Nanobody design against an archaeal exodeoxyribonuclease VII small subunit

The target was the small subunit of exodeoxyribonuclease VII from Archaea, or possibly one domain of it.

Target sequence: MMTMNDKRYTDNIHRIEEIISQLDAGKLPPEEAKKLFGTAKNLIEECEAILNSYSGIIEEMSFVSAGT

The site lay mainly on helices, where hydrophobic side chains were bordered by acidic ones. The binder was a nanobody (VHH).

Starting sequence: QVQLQESGGGLVQPGGSLRLSCAASGFTFSLASMSWVRQAPGEGREWVSYIVLVTGGTYYADSVKGRFTIARDNVKNTLYLLMDSLKSDDTAVYYCARHRRLLLRPLRPSPDAVWGQGTQVTVSS

Predicted structure:
């Protein structure tokens, strides 16, 4: 079972990837795109904080796509 | 569509310097994770350097630490590799790559990245 920080990290990564997909599609109104970019940046900062709390020892490969 | 085009390679003497460029388009550059990877004749691809563009976090293979610098220009959507103190072992085709997944720390080179065509660097006395 994942810890609270592990779940929060994973949820944040999924949300960031959704935002990047929306921004890459290029179909958002400029105001919405700016808001989503800010949200992604904040979520990335949270993920960095979680990674740093593990004393610099992180399994980066656990977030690489294993799907088809 | 993601497109990457490397340039700036050439022939240099040992101890020399080069700056490689990677012009990027077709994705949100400032949110990407990108790498430089090289391949010497008859060898596999070797990861060289990695950057998380939104945070500016940079990472290097031990073989190039202290000699190579990865940098970017978010306005021009361009990634750079500044190479100093070049050695004959650095002779290779250098590729930039855009990773499909968000990676906040470096991972082994992945076949699911998008690659450029490469630029040749030759270090010869």
């Amino acid at each position: 079972m994942m810890t609270m920080n592990d779940k929060r990290y994973t949820d944040n990564i999924h949300r960031i990837e959704e935002i990047i997909s929306q921004l890459d599609a290029g179909k958002l109104p400029p105001e919405e795109a700016k808001k989503l970019f800010g949200t992604a940046k904040n979520l990335i900062e949270e993920c960095e904080a979680i990674l740093n709390s593990y004393s610099g020892i992180i399994e980066e490969m656990s977030f690489v796509s294993a799907g088809t | 569509q993601v497109q990457l085009q490397e340039s700036g390679g050439g022939l240099v003497q040992p101890g020399g310097s080069l700056r490689l460029s990677c012009a990027a388009s077709g994705f949100t550059f400032s949110l990407a994770s990108m790498s430089w990877v090289r391949q010497a004749p008859g060898e596999g691809r070797e990861w060289v350097s990695y950057i998380v563009l939104v945070t500016g976090g940079t990472y290097y293979a031990d073989s190039v630490k202290g000699r190579f610098t990865i940098a970017r220009d978010n306005v021009k959507n361009t990634l750079y590799l500044l190479m100093d103190s070049l050695k004959s072992d650095d002779t290779a085709v250098y590729y930039c790559a855009r990773h499909r997944r968000l990676l906040l720390r470096p991972l082994r080179p992945s076949p699911d990245a998008v690659w450029g065509q490469g630029t040749q660097v030759t270090v010869s006395s």

Numbering is sequential along each chain and follows no antibody scheme. In the starting model, the binder's CDR1 loop met target I20, D24 and F37, while CDR2 met target I44 and E48. CDR3 formed salt bridges to target E17, D24 and E48 and packed against residues including I16, I44 and L51.

All structures were computed, and each replacement's effect was inferred from the predicted interface rather than measured. Every step began from the template, meaning the best design up to that point.

1. L31W with R105T was predicted to weaken binding. In the template, binder L31 lay against target I20 and F37, while binder R105 formed a salt bridge with target E48, touched L51 and hydrogen-bonded to N52. The variant could not be placed reliably, so the effect of a bulkier residue at 31 could not be separated from that of a shorter, uncharged one at 105.

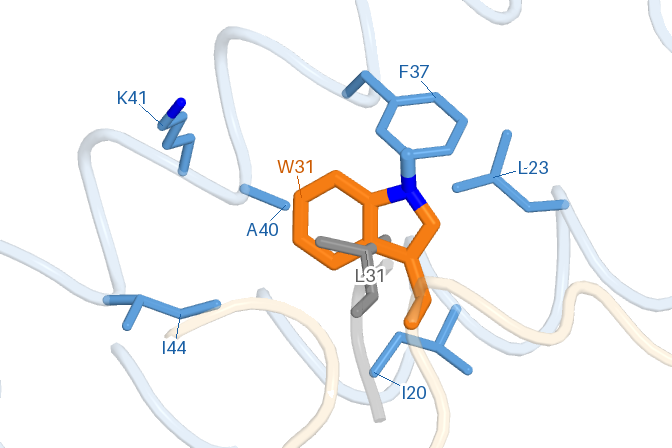
L31W is shown near target I20, F37 and I44, with the old side chain gray, the new one orange and target residues blue. Only one of the repeated predictions is pictured each time, with dashes for its possible hydrogen bonds; a bond that most other predictions lack is treated as absent in the text.

2. V54L and R105Q together were expected to hurt. Binder V54 in CDR2 had rested on target I44, and glutamine at 105 lacked the charge needed for a salt bridge with target E48. No dependable binding arrangement emerged, leaving either replacement as a possible cause.

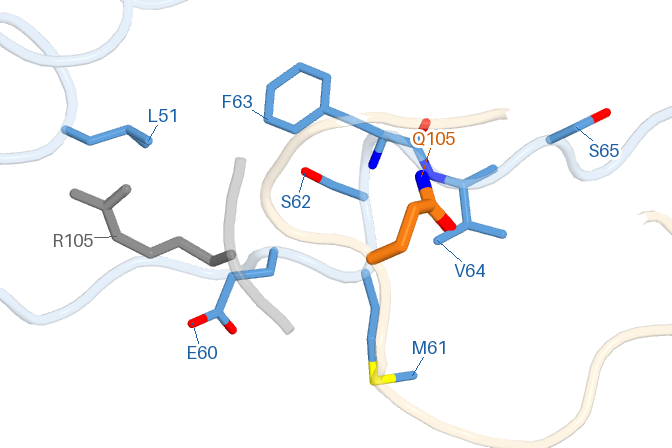
R105Q is overlaid on the template's pose, near target L51, E60 and M61.

3. L31I alone gave weaker predicted binding. Leucine had fitted against target I20 and F37, whereas the isoleucine variant had no trustworthy pose. The two residues are equal in size, but isoleucine branches nearer the backbone, which suggested that shape mattered here as well as hydrophobicity.

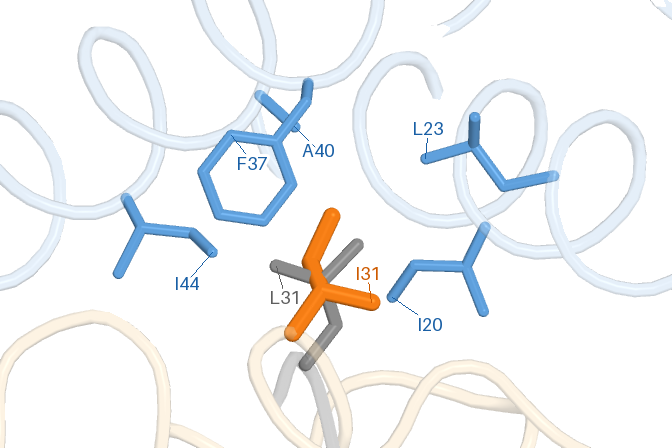
L31I appears among target I20, L23, F37, A40 and I44.

4. The CDR1 pair F27R and T28I was expected to hurt. Binder F27 had only grazed target D24, but T28 had hydrogen-bonded to it, including through backbone. Losing the threonine hydroxyl was a plausible cost, although the variant's placement was uncertain and F27R could have contributed.

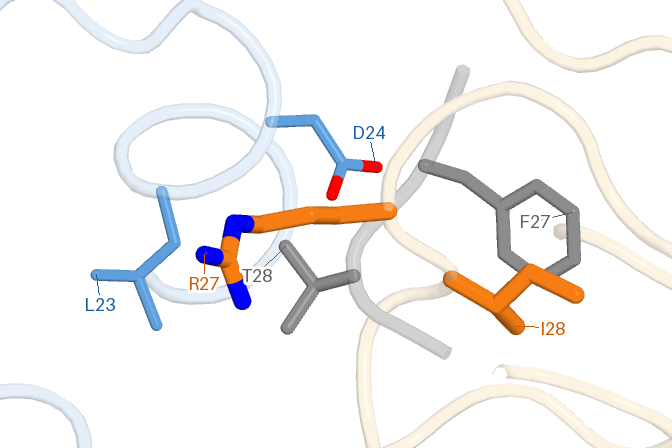
T28I and F27R are overlaid on the template's pose beside target L23 and D24.

5. With L31F and R101I, the nanobody was predicted to bind more weakly. An aromatic ring replaced the leucine facing target I20 and F37, and binder position 101 lost the charge that had paired with target E17. The new contacts could not be established, but the result was consistent with a preference for leucine at 31.

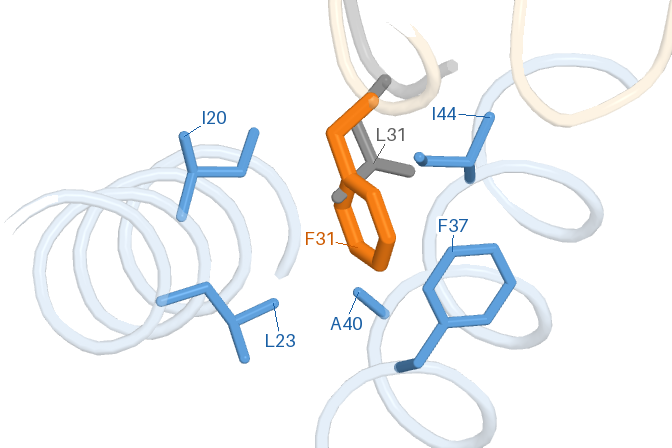
L31F is shown with target I20, L23, F37, A40 and I44.

6. V54M with L107F left predicted binding about the same, and the template was retained. Methionine reached beyond target I44 to I20, F37 and A40, while binder F107 lost leucine's packing against target E60 and M61. The binder shifted, giving up its R98 salt bridge to target D24 and backbone hydrogen bonds to D24 and E17. Added packing may have offset these polar losses.

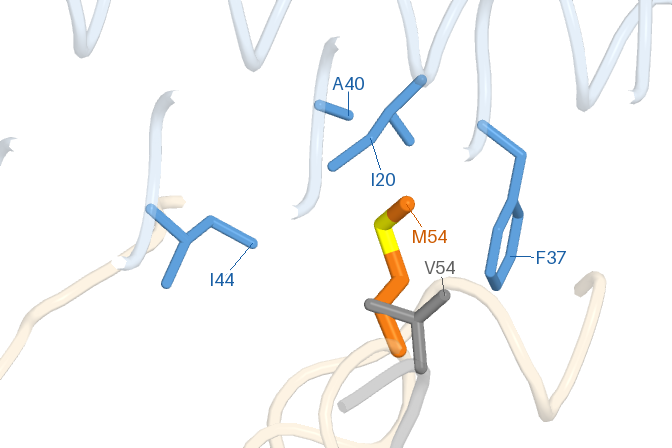
V54M is shown near target I20, F37, A40 and I44, with the old binder overlaid on the new pose.

7. R108T made no appreciable difference to predicted binding and was not adopted. The binder's arginine had only brushed target M61, and threonine found no lasting partner. Although the pose moved, this CDR3 side chain appeared to contribute little.

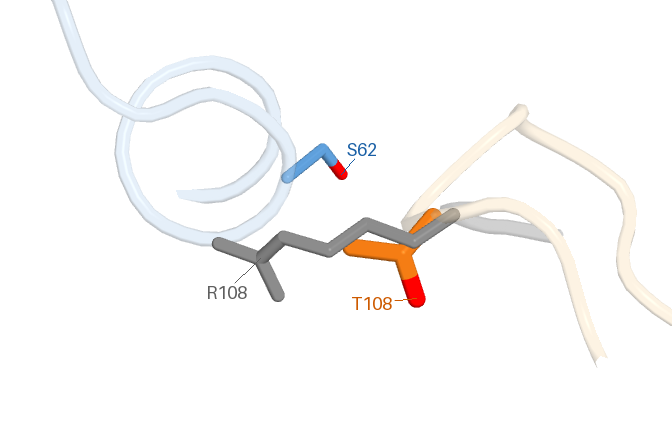
R108T appears beside target S62, with the old binder overlaid on the new pose.

8. Combining F27Y and L107Y was expected to hurt. Binder F27 had sat at the fringe of target D24, and L107 had lain against target E60 and M61. With no reliable model of the variant complex, the contacts did not explain the decline.

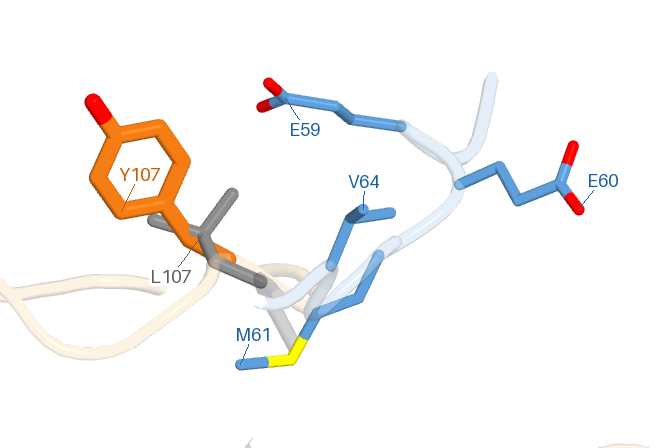
L107Y is shown near target E59, E60, M61 and V64.

9. The T55Y variant was predicted to bind more weakly. Binder T55 in CDR2 had packed against target E48, and with tyrosine there the nanobody could not be positioned with confidence. The large ring may have been a poor fit where a small polar residue had sufficed.

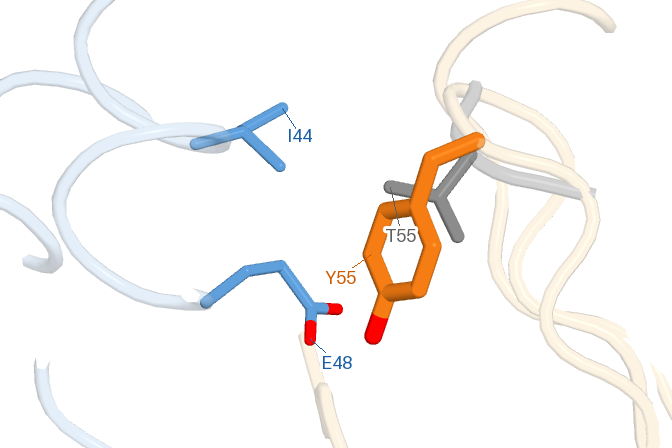
T55Y is overlaid on the template's pose beside target I44 and E48.

10. L107P with P111D was expected neither to help nor to hurt, so the template stood. Proline gave up the packing against target E60 and M61, and binder position 111 had no steady contact before or after. In the shifted pose, binder T55 gained a hydrogen bond to target E48, while R105 lost its contacts with target E48, L51 and N52. Those R105 contacts therefore seemed replaceable.

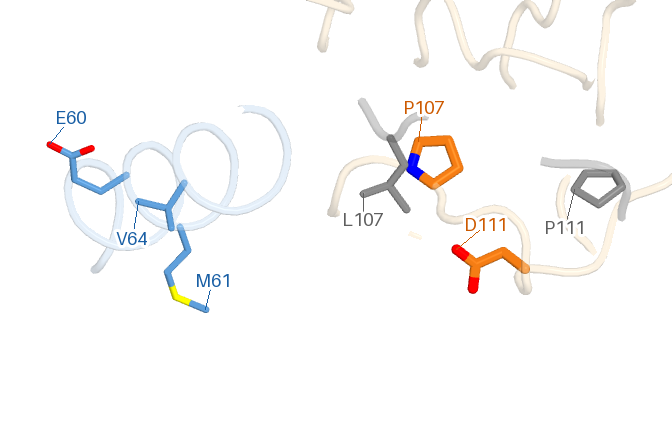
L107P and P111D are shown with target E60, M61 and V64.

11. Predicted binding was essentially unchanged by R101Y and R108V, and neither was kept. Tyrosine packed against target E17 in place of the salt bridge, and valine lost the faint contact with target M61. The pose shifted and binder T55 ceased packing against target E48. Packing at 101 may have compensated for the missing charge.

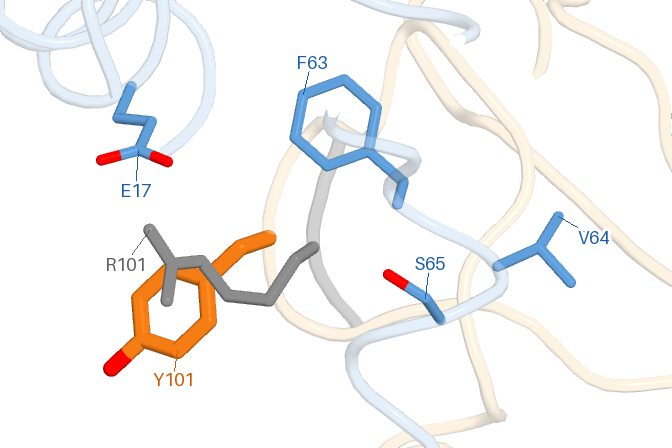
R101Y appears with target E17, F63, V64 and S65.

12. L102F was predicted to tighten binding and became the template. Binder L102 in CDR3 had touched target I16 and I44. Phenylalanine kept those contacts and the backbone hydrogen bond to target E17, and extended the packing to I13, E17 and I20. Binder R101 also settled against E17. The larger ring probably filled hydrophobic space between the helices that leucine had left open.

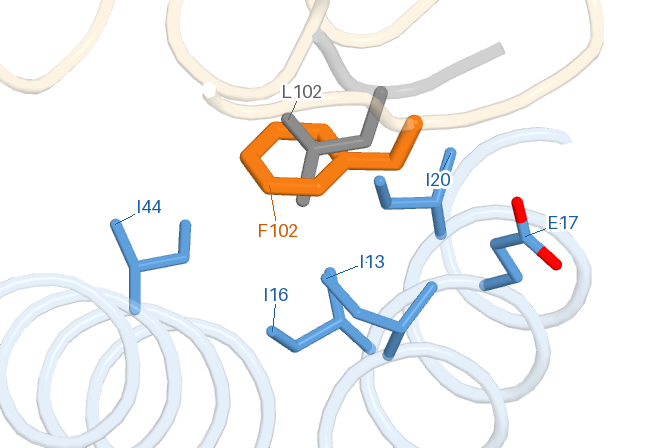
L102F is shown among target I13, I16, E17, I20 and I44.

13. L53P and P111G together were expected to help, and both were carried forward. Neither original residue had a steady target contact. Afterward, binder P53 just reached target I44, G111 still had no partner, and the shifted pose took binder L104 off target E48. The contacts did not account for the gain, though proline's rigidity or glycine's flexibility may have altered the loops.

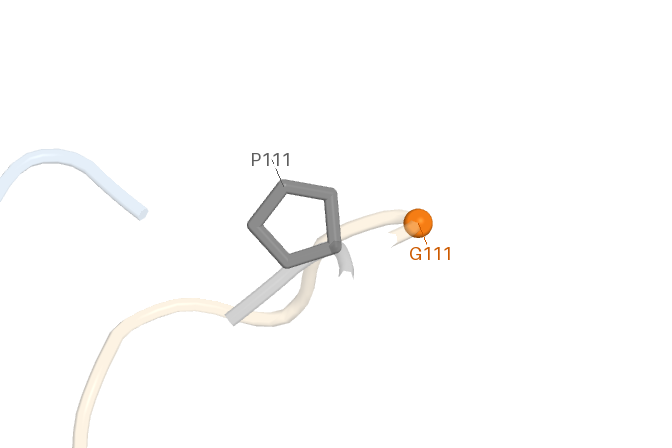
P111G is shown with the old binder overlaid on the new pose and no target residue close enough to draw.

14. With R98N, the design was predicted to bind far more weakly. Binder R98 had formed a salt bridge with target D24, whereas the shorter, neutral asparagine made no stable contact. CDR1 also moved: T28 lost its backbone hydrogen bond to target D24, and S30 and L31 left target F37. New packing by binder L31 and V54 evidently did not compensate.

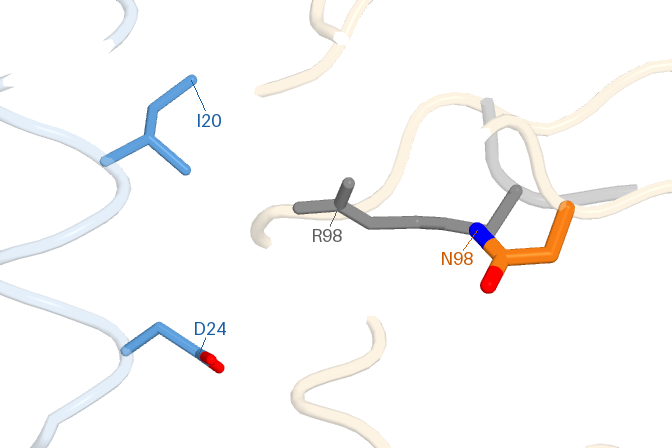
R98N appears beside target I20 and D24.

15. V52R was expected to hurt severely. Binder V52 had scarcely reached target E48, while arginine packed against it and formed a salt bridge. However, the pose shifted, binder R105 lost its own bridge to E48, and L31 left target A40. Accommodating the long side chain may have cost more in overall fit than the new charge pair returned.

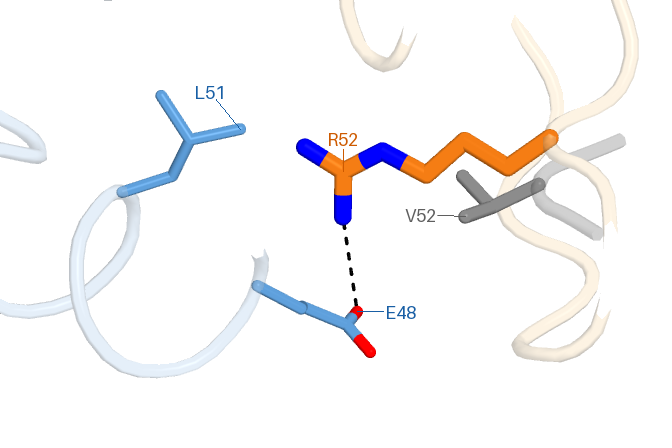
V52R is shown with target E48 and L51.

16. G57S with L104V gave tighter predicted binding and became the template. Glycine had made no steady contact, but serine added a hydrogen bond from CDR2 to target E48. In CDR3, valine preserved leucine's packing against target Y9, C47 and L51 and also met E48. Either replacement could have supplied the gain, which came despite the loss of binder R105's salt bridge to E48.

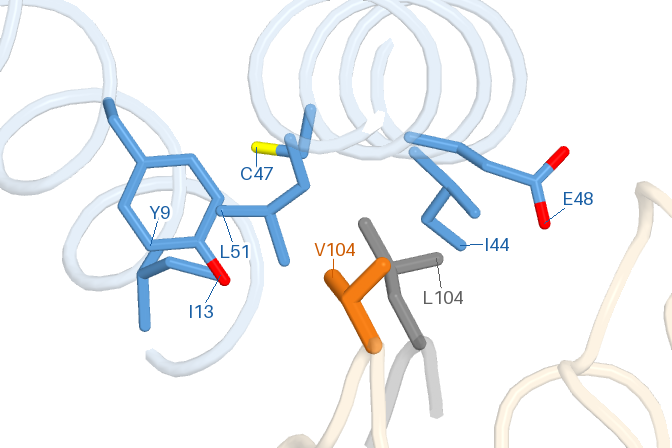
L104V appears near target Y9, C47, E48 and L51.

17. S30A and L107P were jointly expected to help, and both entered the template. Binder position 30 lay against target F37 before and after, while 107 had no persistent contact in either design. The contacts thus offered no clear explanation. Alanine may have suited the aromatic surface better, or proline may have steadied CDR3.

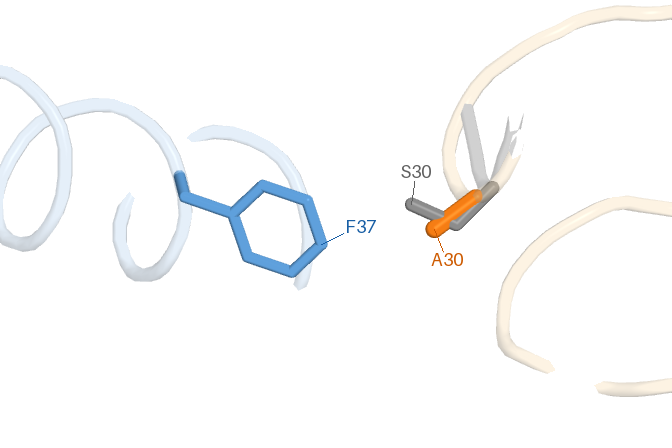
S30A is shown beside target F37.

18. R98G weakened predicted binding. Glycine removed the salt bridge to target D24 and made no steady contact of its own, with no other contact changes apparent. Together with step 14, this suggested that the site favored arginine's reach and positive charge.

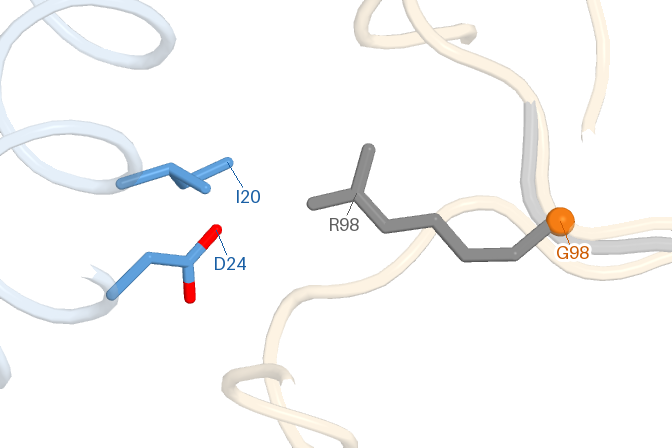
R98G appears with target I20 and D24.

19. F27Y with R101K was expected to hurt. Binder position 27 remained in marginal contact with target D24. Binder R101 had both packed against target E17 and formed a salt bridge with it, whereas lysine hardly reached it despite having the same charge. That loss was a plausible cause, but F27Y, also present in step 8, could not be excluded.

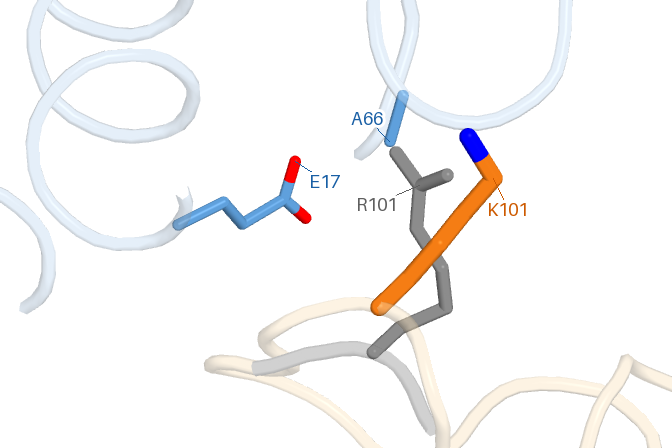
R101K is shown near target E17 and A66.

The best design was the template from step 17, carrying S30A, L53P, G57S, L102F, L104V, L107P and P111G. It was predicted to bind far more tightly than the starting nanobody, and its interface was modelled with confidence.

Final sequence: QVQLQESGGGLVQPGGSLRLSCAASGFTFALASMSWVRQAPGEGREWVSYIVPVTGSTYYADSVKGRFTIARDNVKNTLYLLMDSLKSDDTAVYYCARHRRFLVRPPRPSGDAVWGQGTQVTVSS

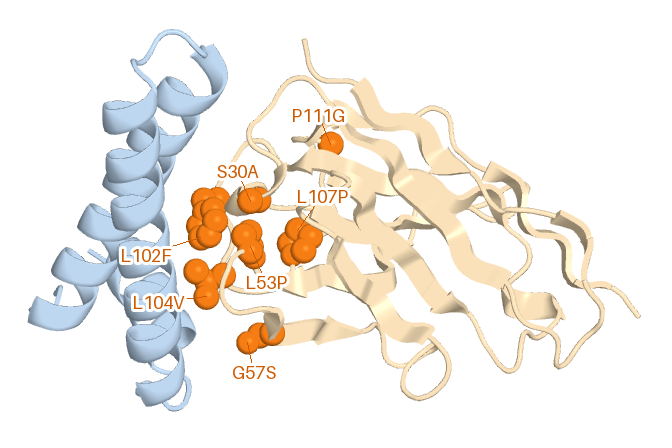
The final complex is shown with the target pale blue, the binder pale orange and side chains that differ from the start as orange spheres.

The predictions favored well-fitted hydrophobic side chains across the target helices. The clearest gain came from phenylalanine at binder position 102, facing target I16 and I44. Leucine was preferred at binder 31, against target I20, F37 and A40. Smaller binder residues completed the packing, with A30 on target F37, V54 on I44, and V104 on Y9 and L51, though their effects were not isolated. The same caution applied to binder P53, P107 and G111, which made little or no contact.

At the acidic border, the predictions favored arginine at binder 98 for target D24, accompanied by hydrogen bonding from T28. Binder R101 supplied both charge and packing at target E17. Target E48 was served by the small hydroxyl-bearing binder residues T55 and S57, while binder R105 met target L51 and N52.

The replacements to avoid were those that removed R98, put isoleucine at 31, or placed a large residue near target E48, as T55Y and V52R did. Aromatic residues at binder 31 and changes to F27 also fared poorly, though they were tested only in pairs.